Mutating a minibinder against a 3-hydroxyacyl-CoA dehydrogenase domain protein

Our target is a 3-hydroxyacyl-CoA dehydrogenase NAD binding domain-containing protein from a Marinimicrobia bacterium, possibly just one domain of it. The site is a strand edge with its neighbouring loops and helices. Our 77-residue minibinder pairs its fourth strand with that edge and lays its second helix alongside.

The target sequence: MGMEIKKVAVLGTGVMGSQIAAHLTNAGIKVFAFDMTQEVASEGLENCKKLKPSPYYNFKSSDLITACNYSDHLDRIKECDWVVEVISERLDWKQELYKKIIPYISDDCIVTSNTSGISLQNLSKGLPEDFLNKFFITHFFNPPRYMKLVEIISSDKTNMKLVEIMDYFLTDIL

The starting binder: QITRIRVLPLGSKRARVEFYYSDGTKSEFEASPGDLEARLAPPLEDMDSARRRAILSAIVKRVEDFDNVKAIRLIVR

Here is the predicted structure of the unmutated complex.
């Protein structure tokens, strides 16, 4: 796989999701940041700009972020190289979201959850195998800009070539 | 410096832990969950306390849930 990560969908604009989105723009990555409504997504991104210490190297990079919602903008996921799920730690909500996005995930797209407390086995139940081949955990620590740790957790079904692409991105690009 | 930590399950309650260093060297050990924290502490002693606690918590927590896990990799930047 010669894929490069250039566009990312961040699902959830809470404290961690908005900071991950901001930090991705520090590396020049275009971000589609999703929440339940356009207003919630925009508010999360604005609240992120007020955090101390700042998640942004330079606030101008926030121009790379487009606020989106799950009702109107799921088609933007077709453009993405990586989808990172950063919603509430509810197994049922996460699995519902995965089923909703599956039709939009391109063949070369990496999909990850930022979960700290839900097992990969439980997240994976009932999902199609071609999704699970693209699926693993990338757990960022708060704050993502400064806490330069990322945990990658893969399953027996995970295509390990995608893990190596993510490792390179997190180590050398981000 | 440590740049990566890999944790590879060896059956249900054992793991191999690999440390990768910026000079290209590597060290490793095998442990059970009960030994894991003690075996991790010496390689991490020169890190700041917040980073060390995050690494220890992450590894110990994930080892308790090895079902359907092929590998854990912690990138340390």
């Amino acid at each position: 796989m010669g894929m490069e990560i250039k566009k990312v969908a961040v699902l959830g604009t809470g404290v961690m999701g908005s900071q991950i989105a901001a930090h991705l723009t520090n590396a020049g990555i275009k971000v589609f940041a999703f929440d339940m409504t356009q207003e919630v997504a925009s508010e999360g991104l604005e609240n992120c700009k007020k955090l101390k210490p700042s998640p942004y190297y330079n606030f101008k990079s926030s121009d790379l972020i487009t606020a989106c919602n799950y009702s109107d903008h799921l088609d933007r996921i077709k453009e993405c190289d990586w989808v990172v799920e950063v919603i509430s730690e509810r197994l049922d909500w996460k699995q519902e979201l995965y089923k909703k996005i599956i039709p939009y995930i391109s063949d070369d797209c990496i999909v990850t959850s930022n979960t700290s407390g839900i097992s990969l086995q439980n997240l994976s139940k009932g999902l199609p195998e071609d999704f699970l081949n693209k699926f693993f955990i990338t757990h960022f620590f708060n704050p993502p800009r400064y806490m330069k740790l990322v945990e990658i957790i893969s399953s027996d079904k995970t295509n390990m070539k995608l893990v190596e692409i993510m490792d390179y991105f997190l180590t050398d690009i981000l | 410096q440590i740049t990566r930590i890999r944790v590879l399950p060896l059956g249900s309650k054992r793991a191999r832990v690999e440390f990768y260093y910026s000079d290209g060297t590597k060290s490793e050990f095998e442990a059970s969950p009960g030994d894991l924290e003690a075996r991790l502490a010496p390689p991490l002693e020169d890190m700041d306390s917040a980073r060390r606690r995050a690494i220890l918590s992450a590894i110990v927590k994930r080892v308790e849930d090895f079902d359907n896990v092929k590998a854990i990799r912690l990138i340390v930047r």

All structures and outcomes here come from computation rather than experiment. Each candidate is built from and compared with the reference, meaning the best design so far. Mutations are always in the binder, and residues numbered above 77 are always the target's.

1. R73, on the pairing strand, forms salt bridges with E164 and D167 and a backbone hydrogen bond with I152. Should R73->I go into affinity maturation? Prediction: yes, it seems to boost binding greatly. Isoleucine keeps the backbone bond and loses both bridges, so the contacts do not explain the gain; perhaps its β-branched side chain steadies the strand. This becomes the reference.

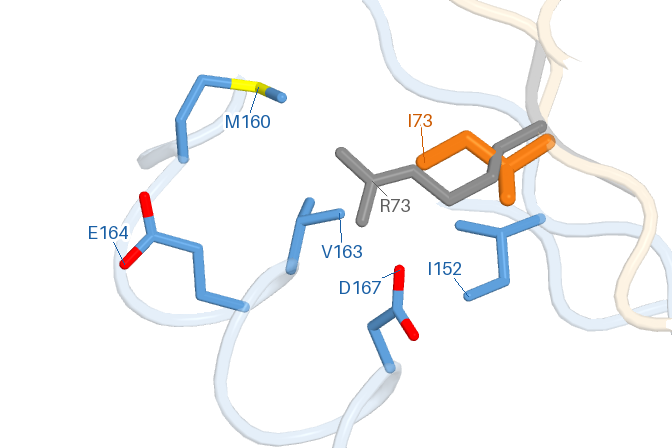
R73->I near target I152, E164 and D167, with the old side chain gray, the new one orange and target residues blue. The close-ups each come from a single predicted structure, whose polar contacts are dashed; the description keeps to bonds found in a majority of the models.

2. P43, in the first helix, has no lasting target contact, while strand residue L74 rests against F141 and E151. Should we prioritize P43->A with L74->F? Prediction: yes, expected binding rises. A43 also makes no lasting contact, and F74 lies against L149 and E151. The ring may fit this surface better, though either mutation could be responsible. Both join the reference.

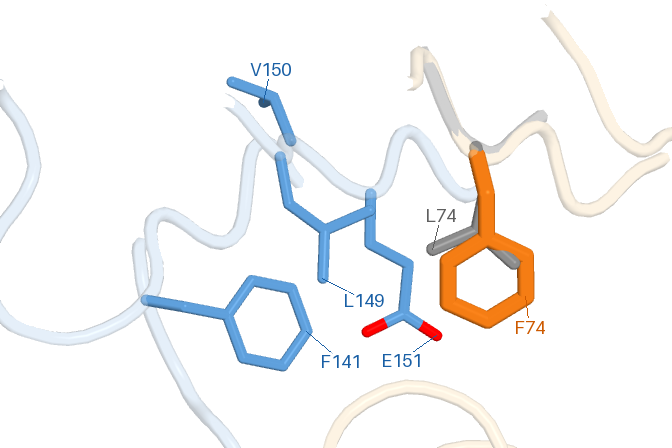
L74->F near target F141, L149 and E151.

3. V76 grazes K148 and L149; the terminal R77 leans on K148 and pairs with its backbone. Is binding preserved, improved or reduced after V76->I and R77->Q? Prediction: reduced. I76 remains peripheral, while Q77 adds hydrogen bonds to the target's H23 and L170 backbone. Binder R51 shifts its hydrogen bond from the backbone of K148 to that of M147. No single cause stands out, and the reference stays.

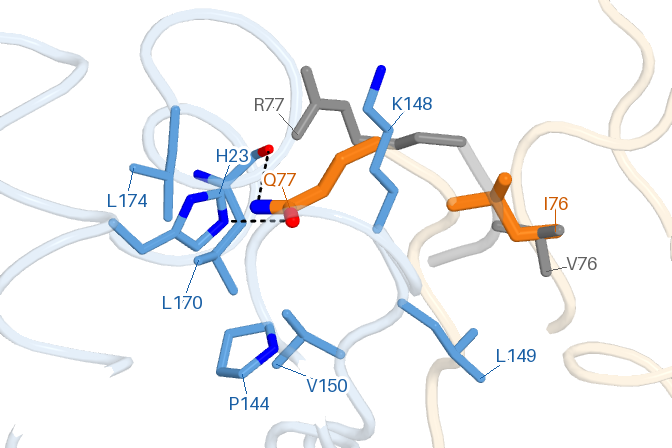
V76->I and R77->Q near target H23, K148, L149 and L170.

4. Loop residue N68 touches Q121, and F74 meets L149 and E151. Do N68->Q and F74->W belong in affinity maturation? Prediction: optional, as binding seems unaffected. Those contacts persist, Q68 gains a backbone bond with D156, and W74 hydrogen-bonds to E151, which binder I72 no longer touches. The new bonds may only repay the cost of displacing water. Neither mutation is kept.

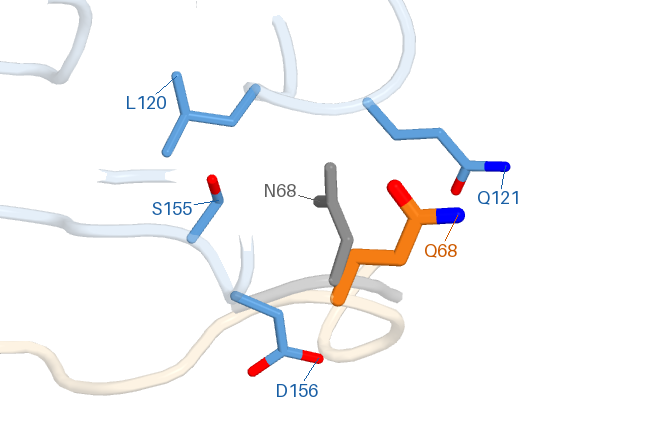
N68->Q near target Q121 and D156.

5. Should we prioritize N68->S, shortening the side chain that touches Q121? Prediction: no particular reason, since modelled binding is about the same. Serine still reaches Q121, suggesting that several polar side chains can serve here. The reference keeps N68.

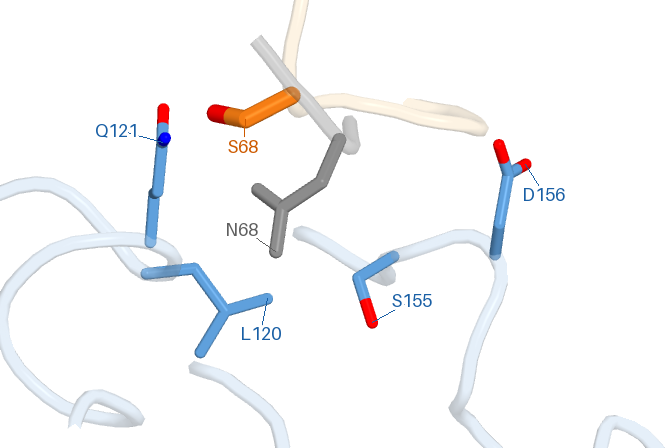
N68->S near target L120 and Q121.

6. R51, in the second helix, lies against M147 and L149 and hydrogen-bonds to the K148 backbone; V76 only brushes K148 and L149. What happens to binding with R51->L and V76->D? Prediction: it is greatly reduced. L51 retains only L149, and D76 skims K148. Losing arginine's hydrogen bond could hurt, as could placing aspartate, a poor strand former, in the pairing strand. We drop both.

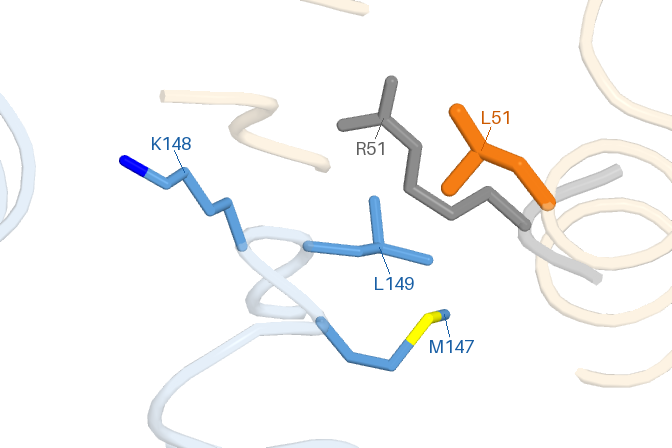
R51->L near target M147, K148 and L149.

7. Loop residue D67 scarcely reaches Q121; K70, starting the strand, pairs with S154 and touches S155. Should D67->N and K70->R go forward to maturation? Prediction: optional, with binding apparently unaffected. N67 stays marginal, while R70 extends to M160 and bonds to the D156 backbone. These additions may be too exposed to matter. The reference stands.

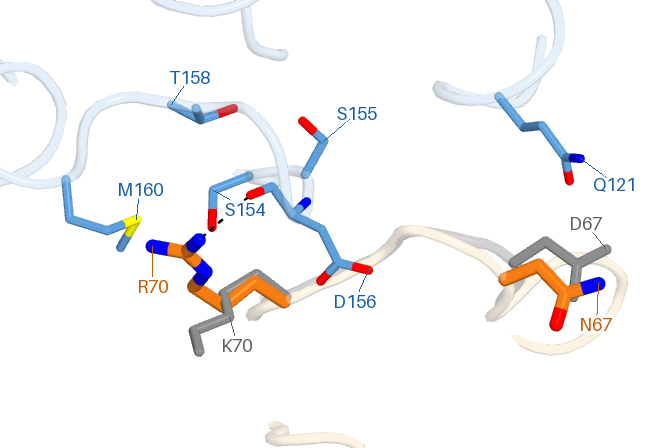
D67->N and K70->R near target Q121, S154, D156 and M160.

8. R62, in the second helix, forms a salt bridge with E151, hydrogen-bonds to the T115 backbone and touches I153. Does R62->I deserve priority? Prediction: no, computed binding falls. Only the I153 contact survives, which suggests that nonpolar packing cannot replace the charged group here. We keep R62.

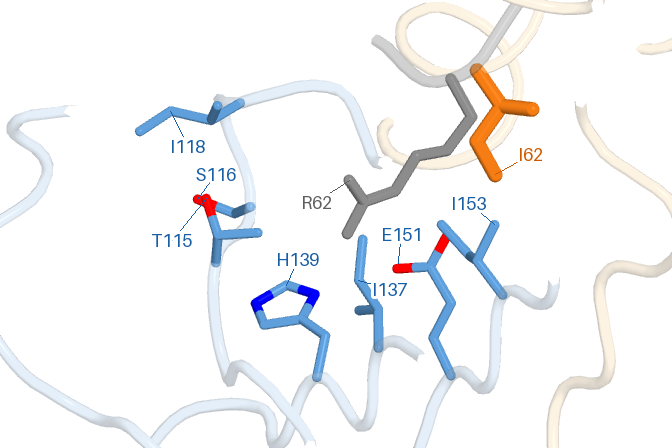
R62->I near target T115, E151 and I153.

9. F74 sits against L149 and E151; I75 pairs with the V150 backbone and nestles among I152, D167 and L170. How does binding fare after F74->D and I75->V? Prediction: it is greatly reduced. Both positions retain only glancing contacts, and the V150 backbone bond disappears. This stretch of strand probably loosens, though we cannot divide the blame. Neither mutation is kept.

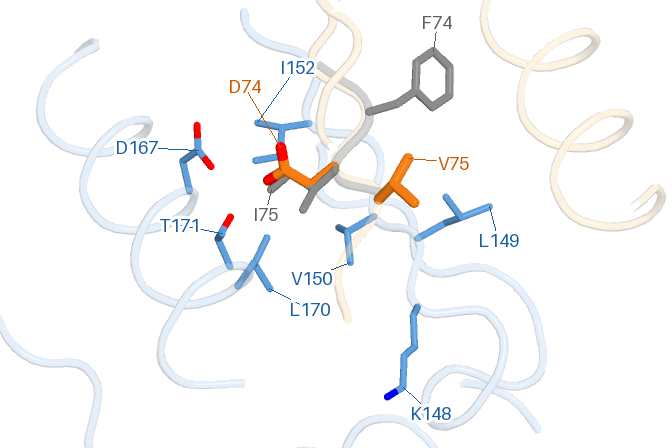
F74->D and I75->V near target L149, V150, I152 and L170.

10. Consider I75 alone, with its side chain against I152, D167 and L170. Should I75->Q enter maturation? Prediction: no, it seems to undermine binding. Glutamine keeps the V150 backbone bond but trades the packing for hydrogen bonds to D167 and T171. This patch apparently prefers nonpolar bulk, and I75 stays.

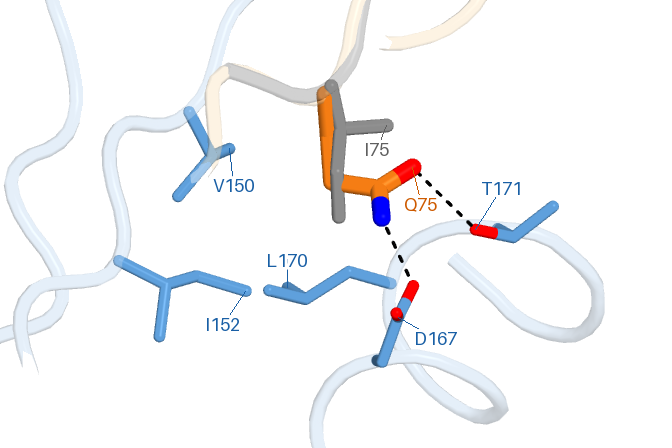
I75->Q near target I152, D167, L170 and T171.

11. K70 and A71 both pair with the S154 backbone, and K70 also touches S155. Should we prioritize K70->R with A71->S? Prediction: no particular reason, as expected binding hardly changes. R70 again reaches D156 and M160, and the serine side chain hydrogen-bonds to S154. The retained backbone pairing may be what counts here. The reference is unchanged.

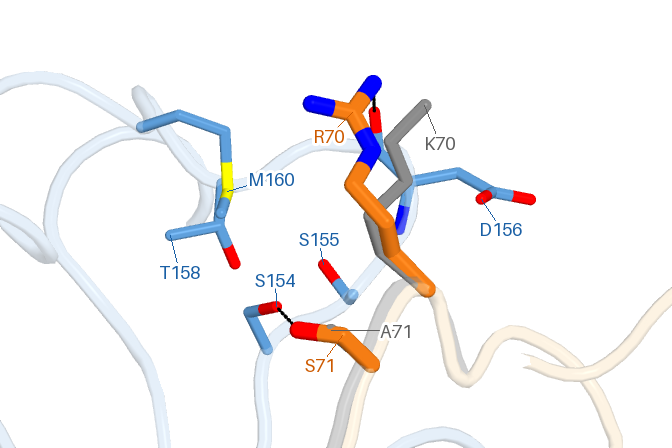
K70->R and A71->S near target S154, D156 and M160.

12. R62 engages T115, E151 and I153, while A71 bonds to S154 through its backbone. Is binding preserved, improved or reduced by R62->K with A71->E? Prediction: preserved. Lysine loses the T115 bond but keeps the salt bridge and I153 contact, and E71 still pairs with S154. Set beside candidate 8, this suggests that positive charge is the important feature at position 62. We adopt neither mutation.

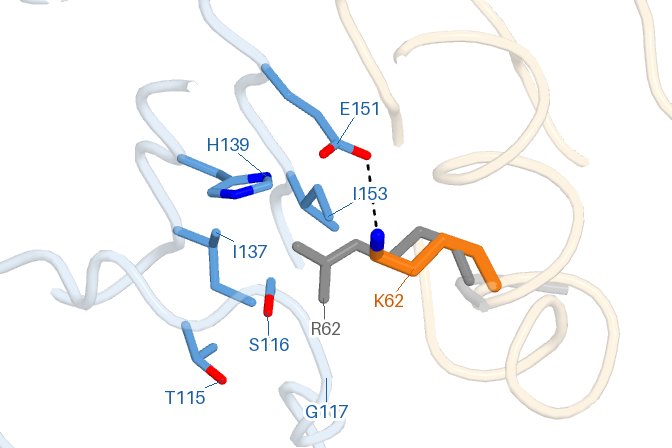
R62->K near target T115, E151 and I153.

13. R77 meets K148 through both packing and backbone pairing. Is R77->L one for the maturation round? Prediction: no, it appears to weaken binding. Leucine keeps both interactions and adds T171, so its contacts offer no explanation. Since candidate 3 also removes this arginine and fares worse, its charge may help. R77 remains.

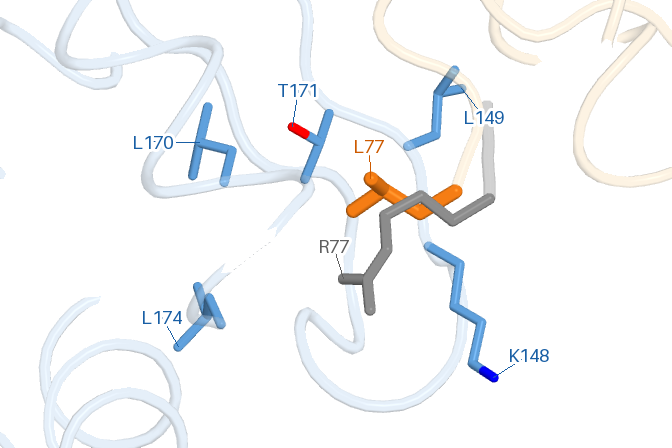
R77->L near target K148 and T171.

14. Strand residue I72 lies against E151 and I153, both of which R62 also contacts. Should R62->K with I72->F be a priority? Prediction: no, modelled binding falls sharply. K62 behaves as before, F72 touches only I153, and binder D65 loses S119. Because lysine is tolerated in candidate 12, crowding by the ring is the likelier cause, although I72->F is not tested alone. We discard the pair.

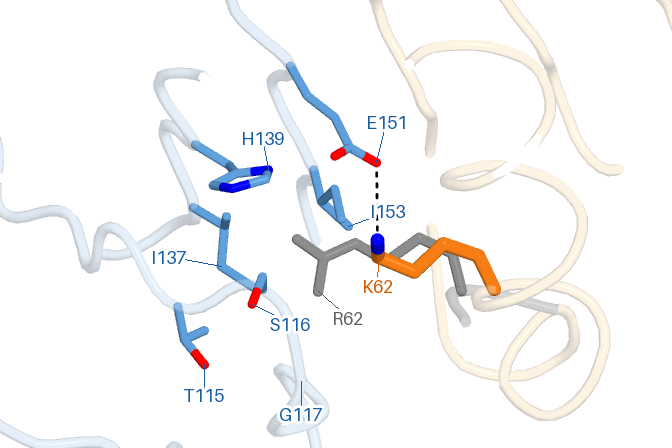
R62->K near target T115, E151 and I153.

15. R51 spans M147 and L149 and bonds to the K148 backbone. What becomes of binding after R51->G? Prediction: it is greatly reduced. Glycine loses the bond and hardly reaches either side chain. It may also destabilize the helix, but together with candidate 6, the result points to arginine's reach and hydrogen bonding. R51 stays.

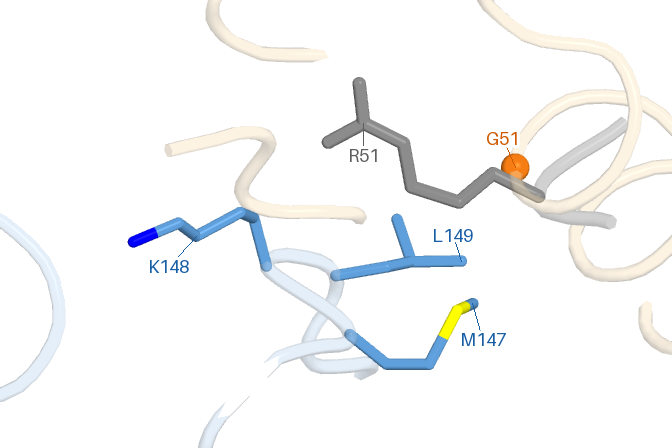
R51->G near target M147, K148 and L149.

16. R4, on the first strand, forms a salt bridge with D167 and a hydrogen bond with T171; A71 pairs with S154. Should R4->Y and A71->V go into maturation? Prediction: optional, since binding seems much the same. Tyrosine loses T171 but rests against D167 and hydrogen-bonds to it, perhaps compensating for the bridge. V71 maintains the backbone pairing. Neither is carried forward.

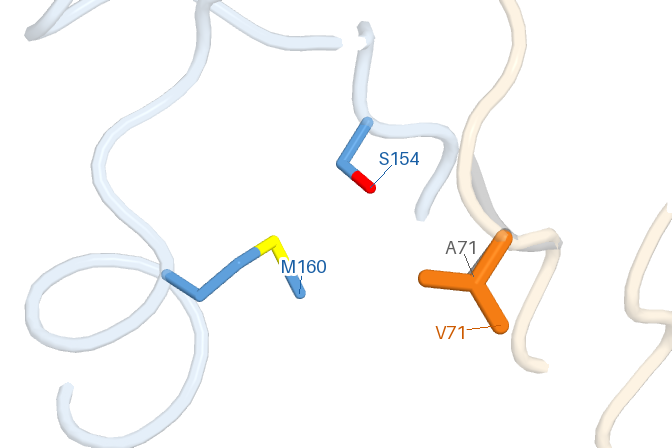
A71->V near target S154 and M160.

The best design overall is candidate 2, carrying P43->A, R73->I and L74->F. It is predicted to bind far better than the starting binder, and its interface is modelled with confidence.

Its sequence: QITRIRVLPLGSKRARVEFYYSDGTKSEFEASPGDLEARLAPALEDMDSARRRAILSAIVKRVEDFDNVKAIIFIVR

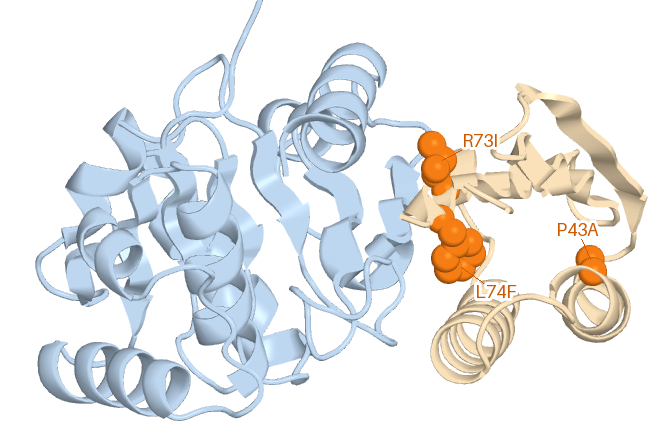
The final complex, with the target pale blue, the binder pale orange and side chains that differ from the start as orange spheres.

So what does this target want? The predictions favor a binder strand whose backbone pairs with K148, V150, I152 and S154, with a nonpolar middle: I72, I73, F74 and I75. Isoleucine at 73 is the one gain traced to a single mutation, and tryptophan appears acceptable at 74. Around that strand, they favor arginine at 51 to reach the K148 backbone, a positive charge at 62 facing E151, and arginine at 77.

Binder positions 4, 67, 68, 70 and 71 tolerate the substitutions tried, and extra hydrogen bonds there bring no predicted benefit. The predictions argue against shortening 51, removing the charge at 62 or 77, or making 75 polar. With less certainty, because these mutations come in pairs, they also disfavor a bulky ring at 72 and aspartate at 74 or 76.